# Substitutions in a minibinder against an ArsR-type helix-turn-helix protein

The target is an HTH arsR-type domain-containing protein from Candidatus Buchananbacteria.

Target sequence: MLLEESEIKKIRQKMIGISEDINNKCNLYSIGSDPTRLKILTLLGKKDELCVSDIAMILKISISAISHQLRLLERCGLVKSEKTGKIVCYSLASKNLKFDLLNIKR

Starting binder, 71 residues: NMSSEEEEEEQEILSARAKFFRYLERRFRQMAREADDVYDSEEERRAKKAFFEAQAEFFRRAAEETEAQIQ

Co-folded model of the target and the binder:
């Protein structure tokens, strides 16, 4: 039985999304190769949640550079953001990432 | 030349990198296991399992290479 054109389009969109998530959404090896991104991830593992200005201050990096890195990490599914008014704060996206970065057994 | 503090920071970065790559290895192996429950056809399941297992193996090797640099 042949698929309708609309069904084919939906399947294509799903396949593109899967490909983007795995291969093109972010380069996970290059995330791990970047000392600044590793410092951000490790810091968020040690603290439950930090706002962009806190991270920038702790790491001595500009707010704009830290914000850019956090948006990249969020696109890769490694961190998540929460807005409280005008303040944007970040935390690790999963407890498994936190446990592994802190070497905590489950 | 690097100070003692800079050497410690480099070792901490290597440790974090290895842990991150091991996390990725484990995540991809879990995705391979979950493929049995997500995809309908055996051909799709086999292809997805193979893809996720290849990614897991890549990060396993990256983790081992990083771990070899830790004192």
């Amino acid at each position: 039985m042949l698929l309708e054109e609309s069904e084919i389009k939906k399947i294509r969109q799903k396949m593109i999304g899967i490909s983007e998530d795995i291969n093109n959404k972010c380069n996970l090896y290059s995330i791990g190769s970047d000392p600044t991104r590793l410092k951000i991830l490790t810091l968020l593992g040690k603290k439950d949640e930090l706002c962009v200005s806190d991270i920038a201050m702790i790491l001595k990096i500009s707010i704009s550079a830290i914000s850019h890195q956090l948006r990249l990490l969020e696109r890769c599914g490694l961190v998540k953001s929460e807005k409280t008014g005008k303040i944007v704060c970040y935390s690790l996206a999963s407890k498994n990432l936190k446990f592994d970065l802190l070497n905590i057994k489950r | 030349n690097m100070s003692s503090e800079e050497e410690e920071e480099e070792q901490e970065i290597l440790s974090a990198r290895a842990k991150f790559f091991r996390y990725l290895e484990r995540r991809f192996r879990q995705m391979a296991r979950e493929a049995d429950d997500v995809y309908d056809s055996e051909e799709e399941r086999r292809a997805k399992k193979a893809f996720f297992e290849a990614q897991a193996e890549f990060f396993r090797r990256a983790a081992e290479e990083t771990e070899a640099q830790i004192q």

The site is mostly helical. The binder's first helix covers a hydrophobic patch around target I31, G32, L38, L41 and L78, flanked by the charged K39 and D100. Its second helix meets target L28 and Y29.

All structures and binding effects here are computed, not measured, and may be mistaken. Each variant is made from and compared with the reference, the best design so far. Residues belong to the binder unless marked as the target's.

## F52A and F59D

In helix 2, F59 rests against target L28 and Y29, while F52 has no stable contact. What happens when both rings go?

Prediction: Predicted affinity falls sharply. The binder shifts, D59 only grazes target Y29, and R17 loses its hydrogen bond to target S33. A charge probably suits this nonpolar surface poorly, though either substitution could be responsible.

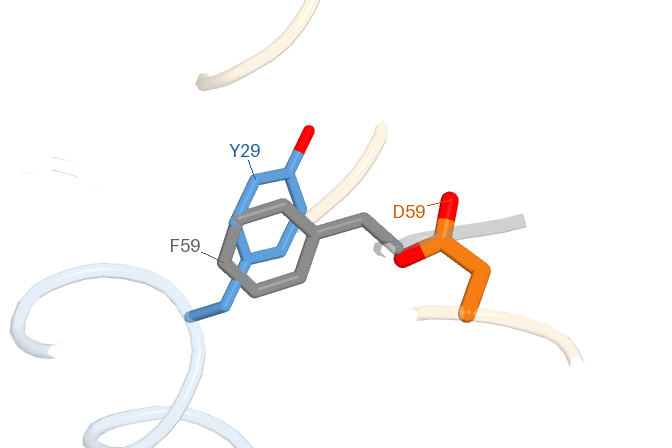
F59D beside target Y29, with the old binder laid onto the new pose (old side chain gray, new orange, target blue). These views use one predicted model apiece and draw its polar contacts as dashes; only those that persist from model to model count as bonds in the text.

## I13L and A16L

In helix 1, I13 contacts target P35, and A16 just reaches target L38, T42 and L101. How do two leucines fare?

Prediction: The pair is expected to hurt. L13 adds target K39 and L16 meets target T42, so the contacts alone do not explain the loss.

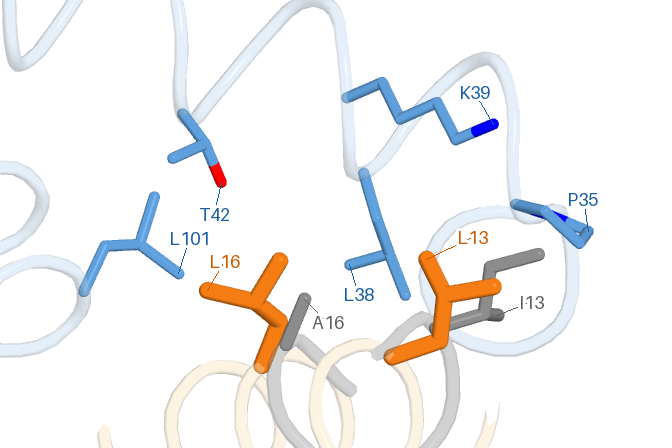
I13L and A16L with target P35, L38, K39, T42 and L101.

## F20M and F51G

F20, in helix 1, sits among target I31, G32, L38, L41, L78 and L97. F51, in helix 2, brushes target N23. What follows from replacing both?

Prediction: Predicted affinity falls steeply, and the binder cannot be placed reliably. Methionine may fill the patch less well than a ring, and glycine may loosen helix 2.

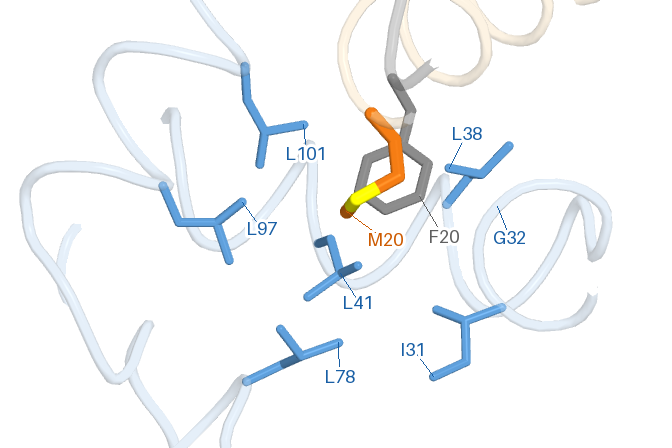
F20M among target I31, G32, L38, L41 and L78.

## I13V and K19M

Along helix 1, I13 touches target P35 and K19 touches target L101. What do a shorter branch and an uncharged chain do?

Prediction: Together they are expected to hurt badly. No dependable binding arrangement emerges, leaving the cause and each substitution's share unclear.

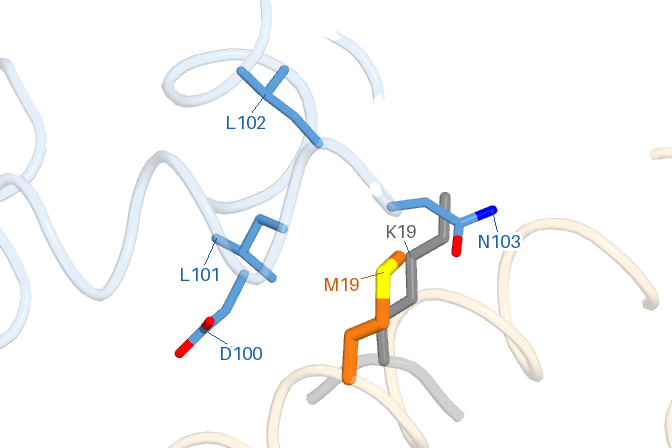
K19M near target D100, L101, L102 and N103.

## R27Y

R27, in helix 1, has no lasting contact with the target. Does tyrosine change anything?

Prediction: There is a large fall in predicted affinity. Y27 finds no partner either, while Q55 gains a hydrogen bond to target D21, and Q55 and F58 meet target K25. These contacts do not account for the result.

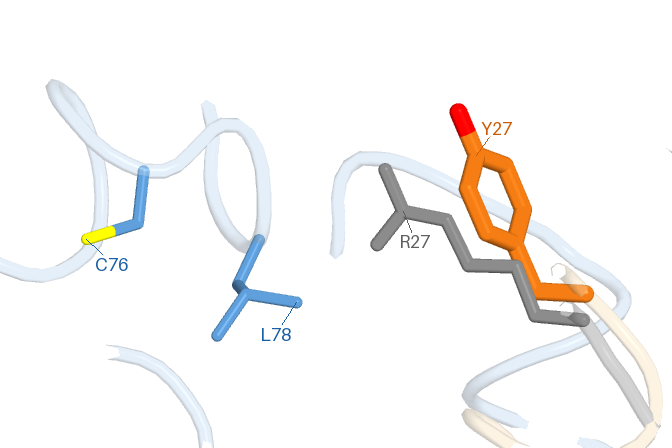
R27Y with target C76 and L78.

## K48T

K48, in helix 2, has no steady partner on the target. What is the effect of threonine?

Prediction: Predicted affinity falls a long way, although T48 is equally unengaged. Threonine's branch next to the backbone may weaken the helix.

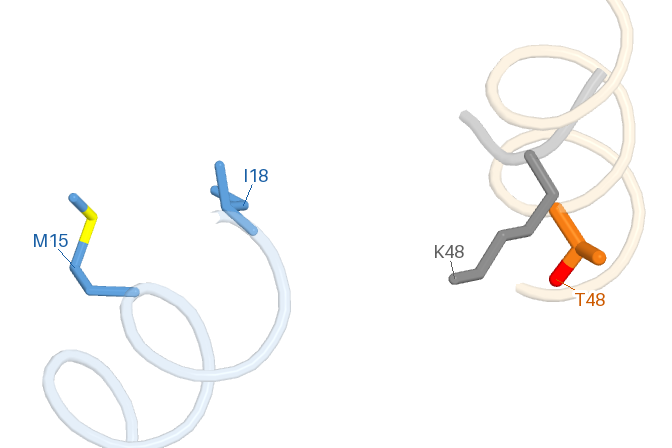
K48T with target M15 and I18.

## A16M

A16, in helix 1, lies at the limit of contact with target L38, T42 and L101. How does methionine compare?

Prediction: Predicted affinity rises, and this variant replaces the starting design as the reference. M16 lies against target L38, K39 and T42. Its long, flexible chain plausibly fits where the branched leucine, tried alongside I13L, reaches only target T42.

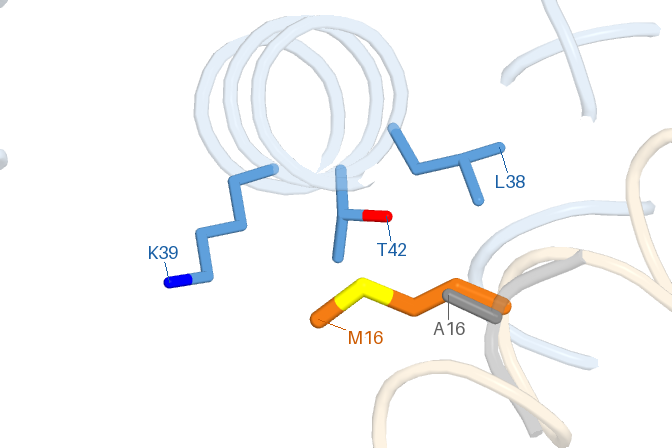
A16M with target L38, K39 and T42.

## K19R

K19, in helix 1, leans on target L101. What does another positive side chain do?

Prediction: Predicted affinity is essentially unchanged, so the reference keeps K19. R19 adds a hydrogen bond to the backbone of target L101 and contact with target N103. Competition from water may offset these gains.

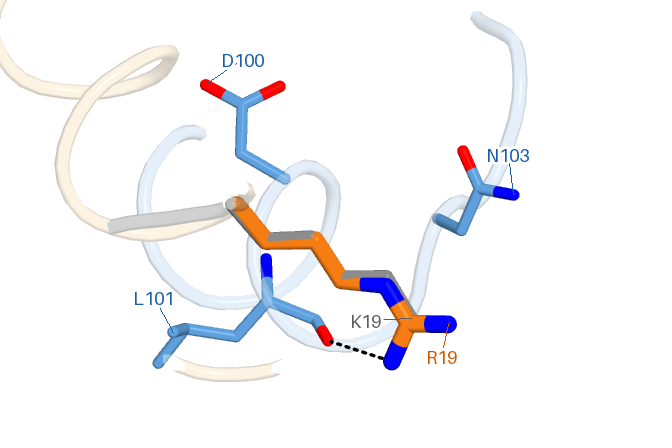
K19R with target D100, L101 and N103.

## S3T and Y23W

S3 sits in a loop without a target partner, while Y23, in helix 1, contacts target N96, L97 and D100. What if both grow?

Prediction: This is expected to hurt greatly. W23 keeps those neighbors and adds target L78, but V38 loses target R12 and Q13, and F28 loses target N23. The larger ring may disturb distant contacts, though its effect is not separated from that of S3T.

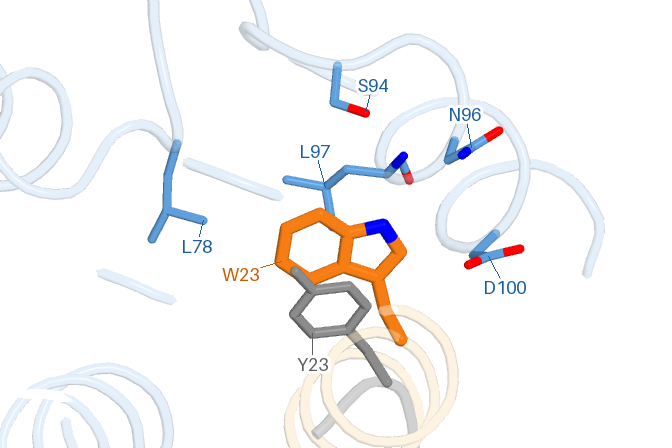
Y23W with target L78, S94, N96, L97 and D100.

## V38R and F59L

V38, ending helix 1, touches target R12, Q13 and I16, with a backbone hydrogen bond to that glutamine. F59 covers target L28 and Y29. How do arginine and leucine do?

Prediction: Predicted affinity falls. R38 trades valine's partners for a salt bridge with target E20, which K48 now loses, and L59 only skims target Y29. Both the exchange and the thinner packing could contribute.

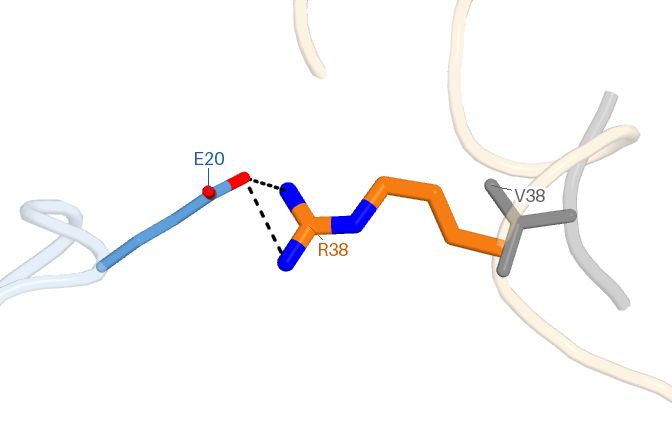
V38R and target E20, with the old binder laid onto the new pose.

## V38E and F59Y

V38 again starts against target R12, Q13 and I16, and F59 against target L28 and Y29. What about glutamate and tyrosine?

Prediction: A steep fall in affinity is predicted. The binder shifts, E38 holds no contact, Y59 retains only target Y29, and K48 loses its salt bridge to target E20. Lost hydrophobic contact at either position is a plausible cause.

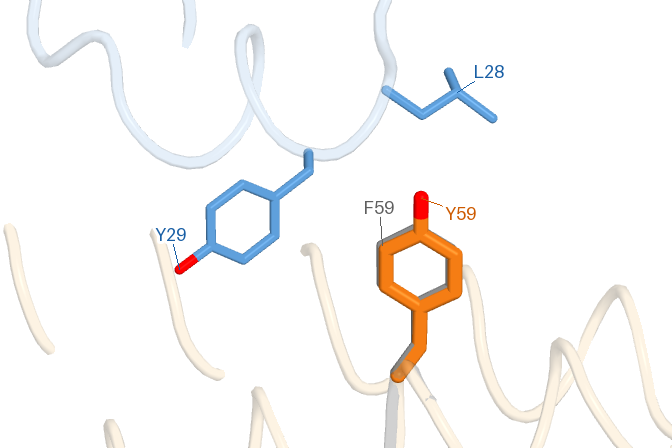
F59Y with target L28 and Y29, the old binder laid onto the new pose.

## E9M and F58Y

E9, in helix 1, forms a salt bridge with target K39, and F58, in helix 2, meets target Y29. What comes of changing both?

Prediction: The substitutions are expected to hurt severely. Y58 stays on target Y29, but M9 is unpaired, and K48 and F52 lose target E20. The missing salt bridge may be part of the reason.

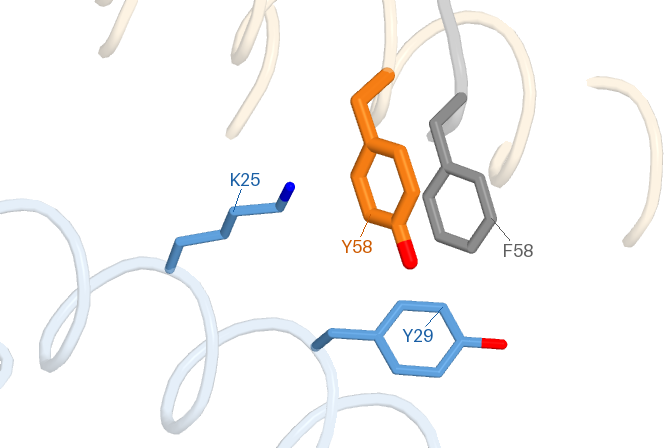
F58Y with target K25 and Y29.

## E9W

E9 pairs with target K39. How does a large aromatic side chain fare in its place?

Prediction: Predicted affinity falls. W9 makes no lasting contact and M16 loses target K39, although D37 gains a salt bridge to target R12. Both variants at position 9 suggest that its negative charge is useful.

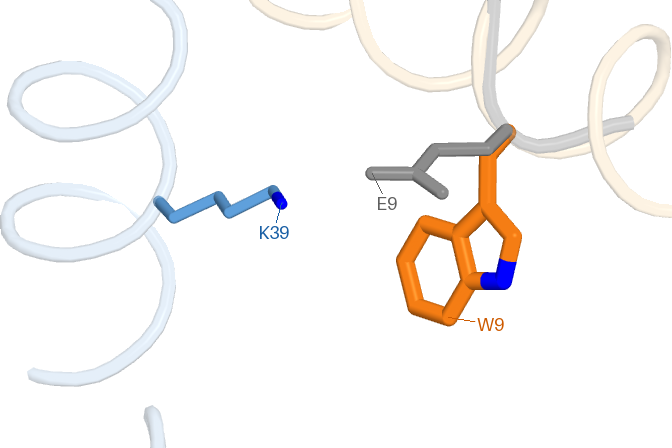
E9W beside target K39.

## F20Q

F20 is surrounded by target I31, G32, L38, L41 and L78. What does glutamine do here?

Prediction: Predicted affinity falls heavily, and the binder's position becomes uncertain. A polar amide is probably costly to bury here. As with the variant containing F20M, the result suggests a need for the ring's hydrophobic bulk.

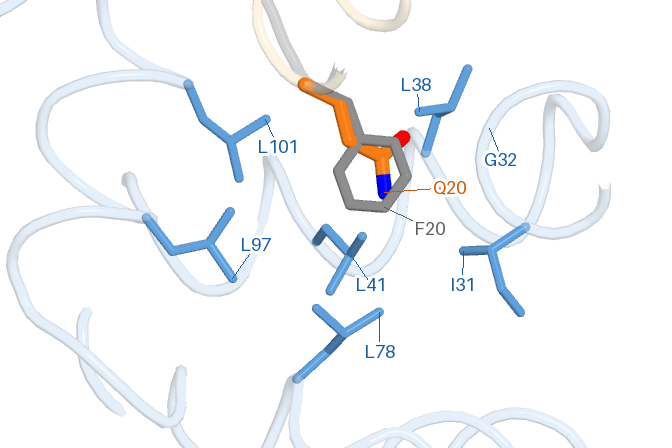
F20Q laid onto the earlier design's pose, with target I31, G32, L38, L41 and L78.

## K19R and E34Y

K19 contacts target L101, while E34, late in helix 1, hardly reaches target I16. What is the combined effect?

Prediction: The pair is expected to help, and both join A16M in the new reference. R19 meets target D100, L101 and N103 and again makes its backbone hydrogen bond. Y34 lies across target R12, M15 and I16, and M31 gains target M15 and I16. Since K19R alone changes little, the gain likely comes from tyrosine covering nonpolar surface on the target's first helix, perhaps with support from R19.

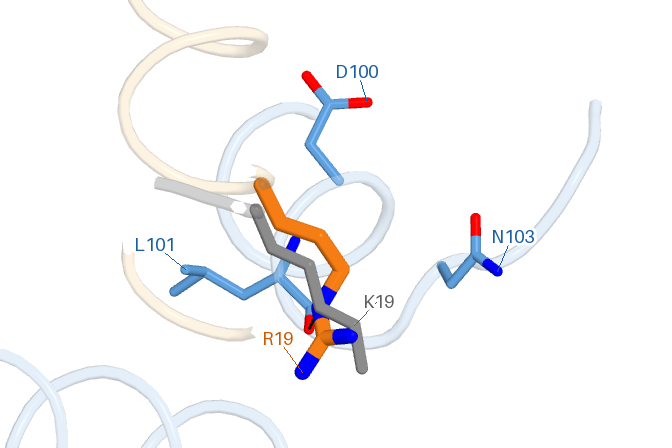
K19R beside target D100, L101 and N103.

## R27Y and Q30R

In helix 1, R27 now lightly touches target S19 and I22, and Q30 has no stable partner. How does this pair fare?

Prediction: Predicted affinity holds about level, and the reference stands. Y27 hydrogen-bonds to target S19, R30 grazes target N96, and D40 gains a salt bridge with target K9. The contrast with R27Y alone could reflect Q30R or the changed reference.

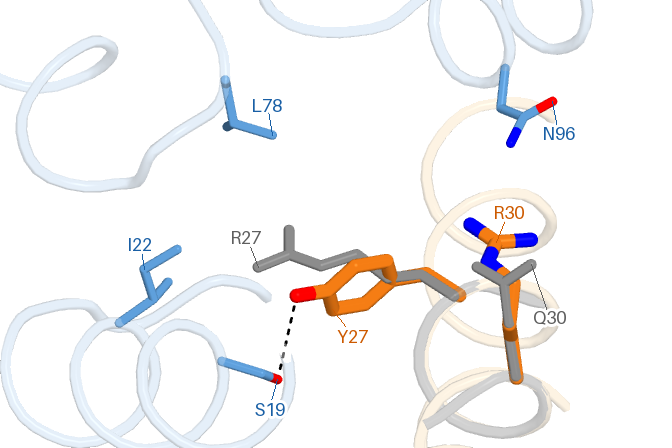
R27Y and Q30R with target S19, I22, L78 and N96.

## Y23L

Y23 lies against target N96, L97 and D100. What happens with leucine?

Prediction: Predicted affinity falls sharply. L23 contacts target D100, L101 and I104, while R19 loses target L101 and M16 loses target T42. Taken with the variant containing Y23W, this suggests that tyrosine's particular size and shape fit here.

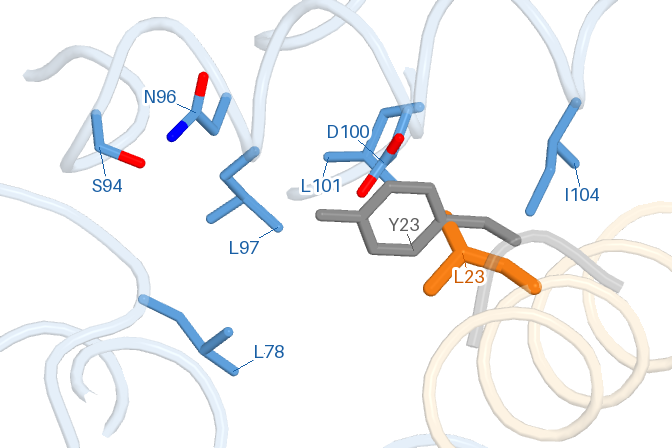
Y23L with target N96, L97, D100, L101 and I104.

## F52Y

F52, in helix 2, now rests on target I16, S19 and E20. What does an added hydroxyl do?

Prediction: It is expected to hurt. Y52 hydrogen-bonds to target E20 but leaves target I16 and S19. The new bond apparently does not repay the lost packing.

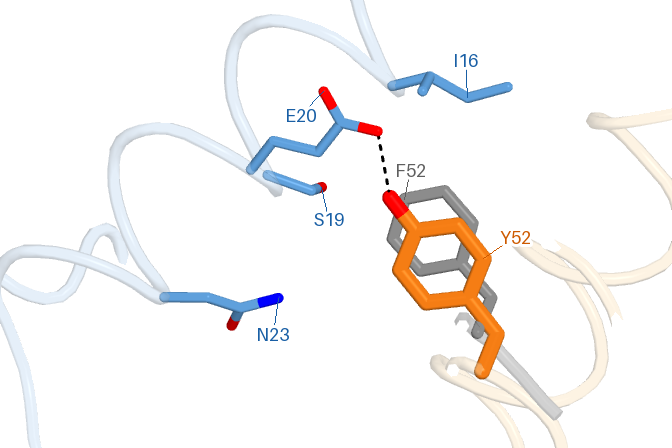
F52Y with target I16, S19, E20 and N23.

## The final design

The best design carries A16M, K19R and E34Y. Its predicted affinity is far above that of the start, and its interface is modelled with confidence.

Final sequence: NMSSEEEEEEQEILSMRARFFRYLERRFRQMARYADDVYDSEEERRAKKAFFEAQAEFFRRAAEETEAQIQ

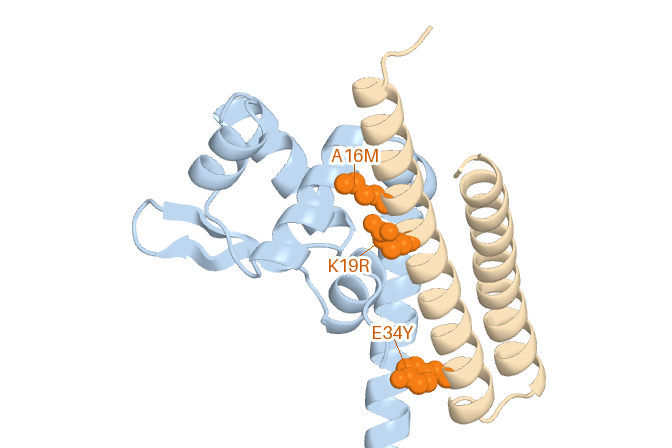
The final complex, target pale blue and binder pale orange, with the side chains from A16M, K19R and E34Y as orange spheres.

## What this target wants

The predictions favor a hydrophobic center on helix 1, with phenylalanine at 20, flexible methionine at 16 and tyrosine at 23. Beside it, they favor an acid at 9 for target K39. R17 hydrogen-bonds to the backbone of target G32 and S33, and R26 pairs with target D100, though neither arginine is varied. Lysine and arginine both serve at 19.

Further along, they favor covering the target's first helix with Y34 and F52. V38 there, and F59 against target L28 and Y29, also appear worth keeping, although that evidence comes from paired substitutions.

They argue against losing the ring at 20, resizing 23, removing the charge at 9 or putting threonine at 48. They also caution against giving up hydrophobic packing for a new hydrogen bond or salt bridge.